Mutating a minibinder against a Flavobacteriales lipid-binding protein

The target was a lipid-binding protein from Flavobacteriales.

Target sequence: MKTNFVYTIFLFFSLFAFSQTNFDLEKSKVKWTGKKITNASHWGHINFTKADITFDGDAISTGNFIVDMTSISVDDISGGGKNRLENHLKDDDFFSVDKFNNAELEILEKSEMIDNKYLIEANLTIKGITNPITFEMTQVADDSYKAKLIFDRSKYDVQYRSGSFFENLGDRLILDDVELEVTLVK

Starting binder sequence: PPRSREEALDRGRRAIARIPEDSDPDDLRVRRDFMEALVEYARLARAAGVSRSEAQRLMLEEYNAFLSR

Backbone model:
């Protein structure tokens, strides 16, 4: 009877291996890269306001990430050019950040870790529009993860110089695919 | 409509095969397209009764094979 009670307690504790990680919002980063059809590019960052994963052992059970869209920066140039592009990204031609202050990613499916990798199925919300997205996340150290995502801005009504909304843009065309490199640090 | 687990998995493998074999696995757009095909594969497997964790294992096996090209 006592032996069975000990085994029951042990099994009960091993079934509750859930842990929530609140990532360090200052060490964790989102880097964006946008490109014209000519391969000319700009890049910068966006700050997290929430970055949380609930683990079940090594598996990801849930996760929720929020970025402050008013924090979007252009970091490959300086001075007036930087300021003009940052302001343009924040206005109604792009992300309308006064109306849509946040973007959000919510992990939809439990994801198993294999070879330090997860394949993540999530919902991405930008400008109040939600679309599914799939991406790889890799554990690169005990306390850190990296992910690379590509989203199609035209599915979020980001129209400026988009071939999905306008014809005959020529060399002015800005690619619809936006590349994100995410670093998460505990 | 697939009538068996094996038929569903075969349809899933055909979805993956639409990604050209000479594609560069380091190209992020190729990776995105391959991952989208993997999601379709997993959906077909789950519809045929494969468990969620087994379907995800199948996806990751195919993804690792793709990366090894």

All structures and changes in binding described here were computed predictions, and none was measured.

Step 1. A55K, in binder helix 3, was far superior to the starting design by the score. The start could not be placed on the target with confidence, whereas the mutant docked with K55 forming salt bridges to target E109 and E121. A long, positive side chain probably gave the helix an anchor on this acidic pair that alanine could not provide. The mutant became the parent sequence.

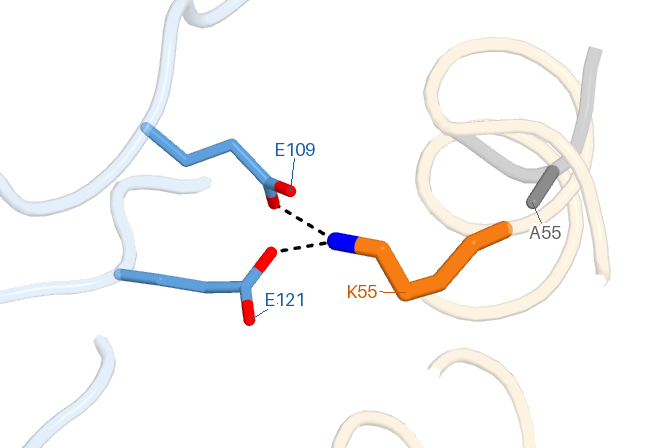
Binder mutation A55K beside target E109 and E121, with the old side chain in gray, the new one in orange and the target residues in blue. These views use one predicted model apiece and draw its polar contacts as dashes; the description keeps to bonds found in a majority of the models.

Step 2. Q56G, at the next position in helix 3, proved far inferior by the score. Binder Q56 had hydrogen-bonded to the backbone of target K110 and E112, while glycine only grazed target I114. Binder R32 and V39 also lost their packing against target D177 and P132, respectively. The missing hydrogen bonds were a likely cause, and glycine may have loosened the helix as well. Q56 was retained.

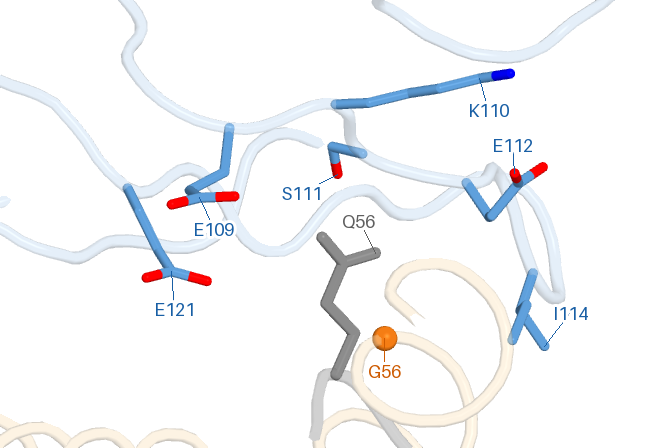
Binder mutation Q56G, with target residues including K110, E112 and I114.

Step 3. By the score, Q56M was also far inferior to the parent sequence. Methionine made only glancing contact with target K110, S111, L119 and E121, and binder V39 no longer rested against target T134. Methionine suits a helix and is close to glutamine in size, but its side chain cannot donate hydrogen bonds. This suggested that the position needed polar bonding more than bulk. The mutation was dropped.

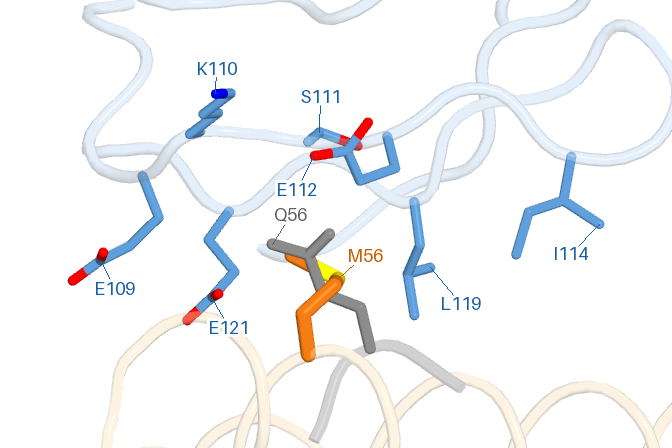
Binder mutation Q56M, with target residues including K110, S111, E112, L119 and E121.

Step 4. The helix 2 pair R29Y+M35E gave a design inferior by the score. Binder R29 had formed a salt bridge with target D177; tyrosine instead lay against target I150, D177 and E179 and hydrogen-bonded to E179. Binder E35 kept methionine's contact with target T134 and added F135. Among other shifts, salt bridges appeared from binder R31 to target E136 and from binder R52 to target E109, while the one from binder R46 to target E121 disappeared. The cost could not be assigned to either mutation alone, and neither was kept.

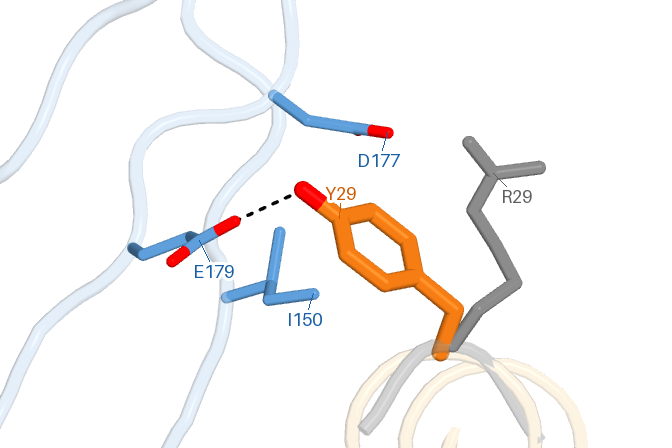
Binder mutation R29Y near target I150, D177 and E179, with the old binder laid onto the new pose.

Step 5. R52G, in helix 3, left the score about level with that of the parent sequence. The arginine had touched target E109 and K110 and formed a salt bridge with E112. Glycine made no lasting contact, and binder Q56 lost its hydrogen bond to the backbone of target K110. The arginine's attraction to E112 may have been offset by its closeness to the positive K110, leaving little to lose. The parent sequence stayed as it was.

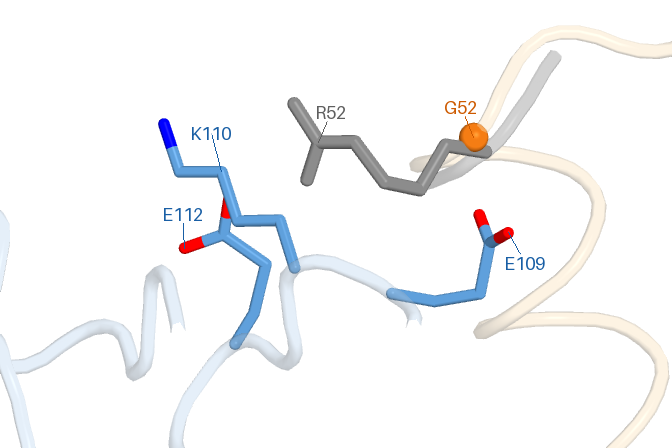
Binder mutation R52G beside target E109, K110 and E112.

Step 6. With L28E, in helix 2, the design was far inferior by the score. Leucine had packed against target K35 and E179. Glutamate gained a salt bridge to target K35 and contact with I150, but it also brought a negative charge close to target E179. Repulsion there, perhaps with the cost of stripping water from a carboxylate, seemed to outweigh the new bridge. The mutation was not carried forward.

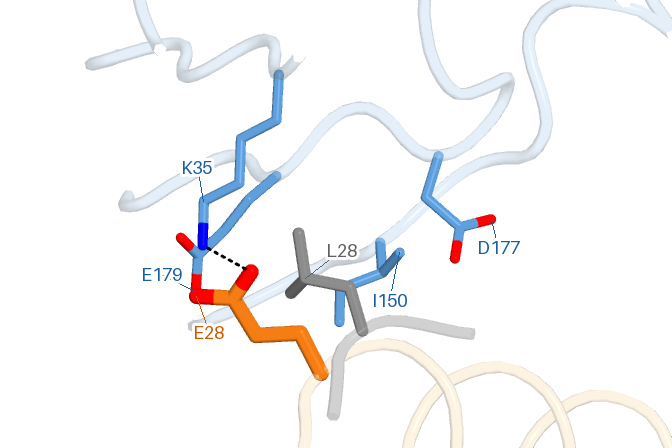
Binder mutation L28E among target K35, I150, D177 and E179.

Step 7. M35K, also in helix 2, came out far inferior by the score and was discarded. Binder M35 had rested on target T134, and with lysine in its place the complex could no longer be modelled confidently, so there were no reliable new contacts to interpret. This spot on the target's strand may tolerate charge poorly. That reading also fitted M35E in step 4, although that mutation was never tested alone.

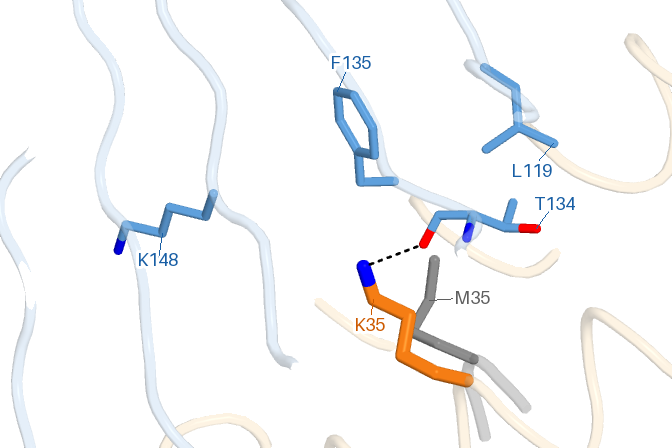
Binder mutation M35K, shown with target L119, T134, F135 and K148.

Step 8. L60W, in helix 3, was superior by the score. Leucine had contacted target I114, D115 and K117. Tryptophan kept I114 and K117, gave up D115 and extended along the target strand to Y118 and L119. Its broad ring probably covered this partly hydrophobic surface more fully, enough to make up for the lost contact between binder L38 and target L119. L60W joined A55K in the parent sequence.

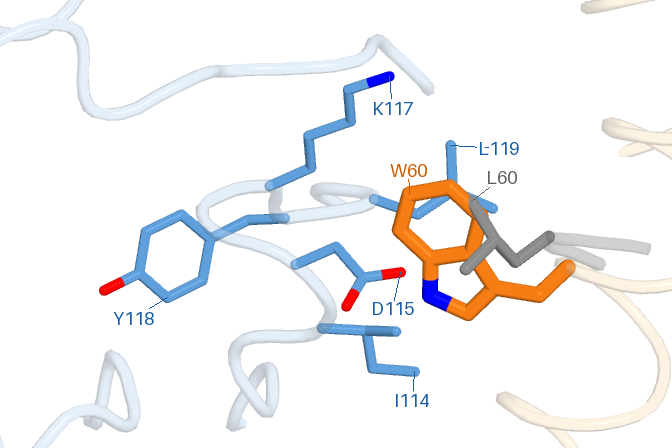
Binder mutation L60W beside target I114, D115, K117, Y118 and L119.

Step 9. The score was essentially unchanged by E36D, in helix 2. Binder E36 had formed a salt bridge with target K155 while lying near the like charge of target D152. The shorter aspartate kept the bridge without that close approach, and binder L38 gained contact with target T134. Relieving the apparent repulsion brought no clear gain in predicted binding, so E36 remained.

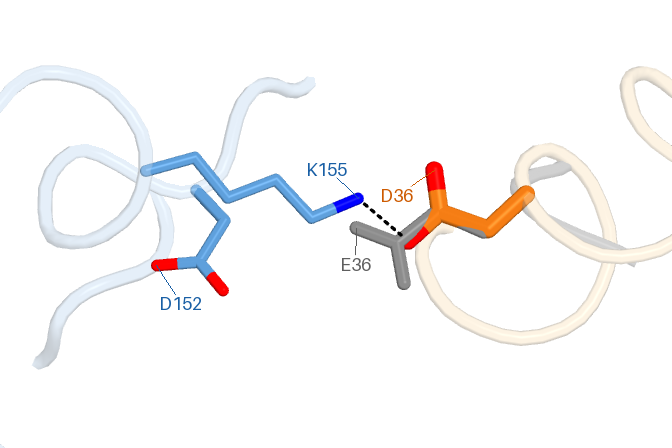
Binder mutation E36D near target D152 and K155.

Step 10. L28A+R52S, one mutation each in helices 2 and 3, was comparable to the parent sequence by the score. In that parent, binder L28 lay against target I150, D177 and E179, whereas alanine only brushed I150 and E179. Serine at binder position 52 scarcely reached target K110, removing both the arginine's packing and its like-charge pairing. Binder Q56 exchanged a backbone hydrogen bond to target K110 for one to L119. Neither large side chain appeared essential, though opposing effects could have cancelled. The pair was not adopted.

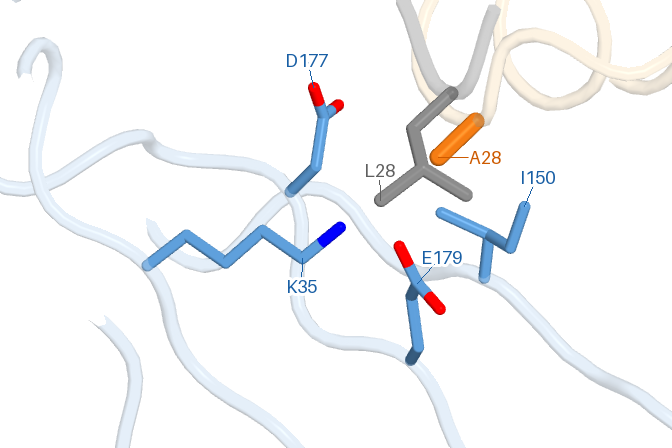
Binder mutation L28A, shown with target K35, I150, D177 and E179.

Step 11. Y63I, in helix 3, made the design far inferior by the score. Tyrosine had packed against target L119 and E136 and hydrogen-bonded to E136; isoleucine kept only the L119 contact. Binder W60 also shifted, losing target I114 and gaining E136. The reach of the tyrosine ring and its hydroxyl both plausibly mattered, but this mutation removed them together. Y63 stayed in place.

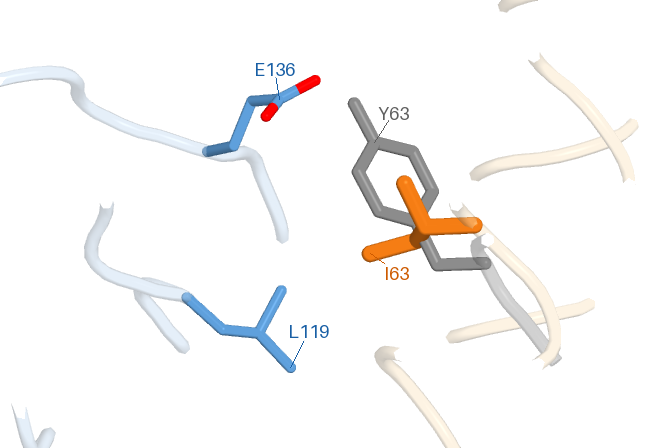
Binder mutation Y63I beside target L119 and E136.

Step 12. L28T+V39T, both in helix 2, proved superior by the score. Binder T28 preserved leucine's contacts with target I150, D177 and E179 and added a hydrogen bond to E179. Binder V39 had lain against target P132, I133 and T134; threonine stayed on P132 and hydrogen-bonded to T134. Binder R29 also gained packing against target D177. Each new hydroxyl found a polar partner, which may explain the gain, although neither mutation was tested alone. Both entered the parent sequence.

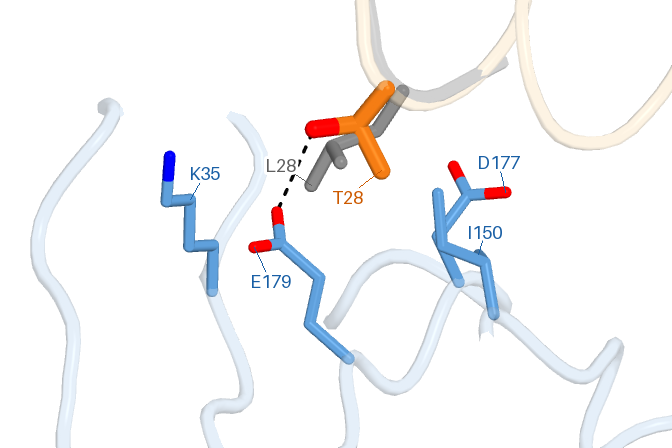
Binder mutation L28T among target K35, I150, D177 and E179.

Step 13. Against this new parent sequence, T28E was inferior by the score. Glutamate again formed a salt bridge with target K35, but it replaced threonine's hydrogen bond to target E179 with a close approach of like charges. Binder R29 lost its packing and salt bridge with target D177, and binder R31 came off target I150. Together with step 6, this suggested that a negative charge was poorly suited to this acidic patch. T28 was retained.

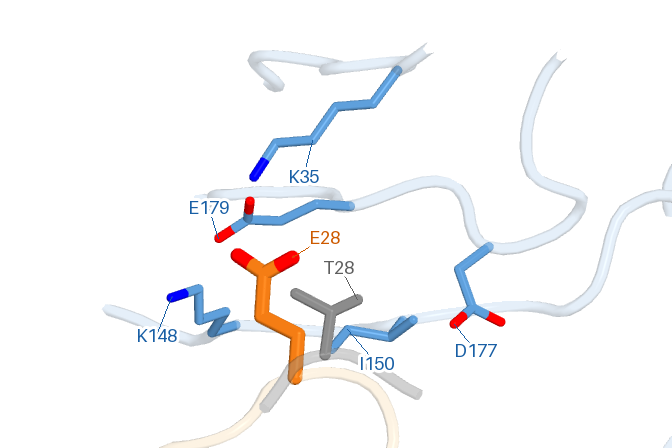
Binder mutation T28E, shown with target K35, K148, I150, D177 and E179.

Step 14. Q56R, in helix 3, was about even with the parent sequence by the score. In place of glutamine's hydrogen bonds to the backbone of target K110 and E112, arginine bonded to the backbone of target L119 and formed salt bridges with E112 and E121. Binder W60 gained a hydrogen bond to target E112. However, binder R46 lost its bridges to target E109 and E121, and binder R52 left target K110. Gains and losses appeared to balance, and Q56 was kept.

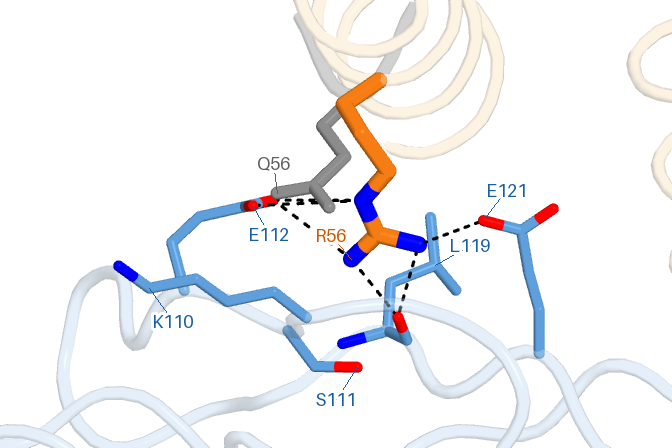
Binder mutation Q56R near target K110, S111, E112, L119 and E121.

Step 15. A15E, in helix 1, made no appreciable difference to the score. Neither alanine nor glutamate held a consistent contact with the target, as expected for a position away from the interface. The mutation was not carried forward.

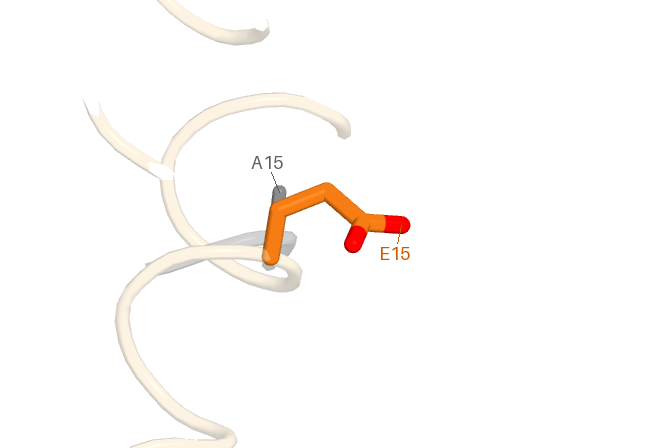
Binder mutation A15E, with no target residue close enough to be drawn.

The best design overall came from step 12. It carried L28T+V39T+A55K+L60W, was far superior to the start by the score and had a confidently predicted interface.

Final binder sequence: PPRSREEALDRGRRAIARIPEDSDPDDTRVRRDFMEALTEYARLARAAGVSRSEKQRLMWEEYNAFLSR

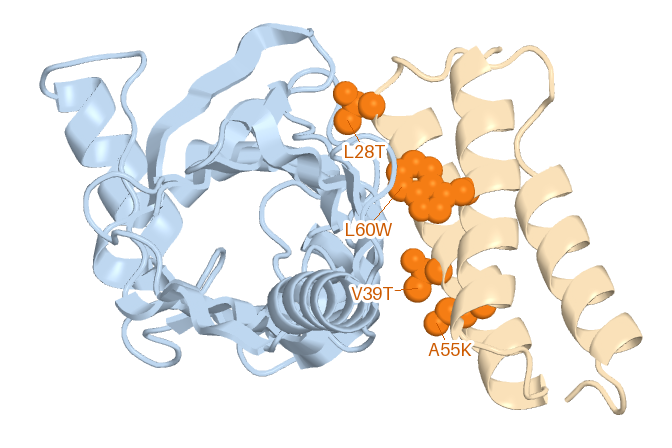
The whole final complex, with the target in pale blue, the binder in pale orange and the side chains that differ from the start as orange spheres.

The predictions favored a binder that met this target with helices 2 and 3. On helix 3, they favored lysine at 55 facing target E109 and E121, tryptophan at 60 over target I114 and K117 to L119, and tyrosine at 63 reaching target L119 and E136. Binder position 56 did best with a side chain able to hydrogen-bond to the target backbone, either glutamine or arginine.

On helix 2, the predictions favored uncharged methionine at 35, near target T134 and F135, and threonines at 28 and 39, taken as a pair, bonding to target E179 and T134. In the final model, binder R29, R32 and R46 also bridged to acidic target residues, though none was mutated alone. Either acidic side chain served at binder position 36 opposite target K155, and binder positions 15 and 52 tolerated the changes tried.

The predictions disfavored glutamate at binder position 28, lysine and possibly any charge at 35, glycine or methionine at 56, and isoleucine at 63. A new salt bridge did not improve predicted binding when it came with a nearby like charge or displaced existing bridges.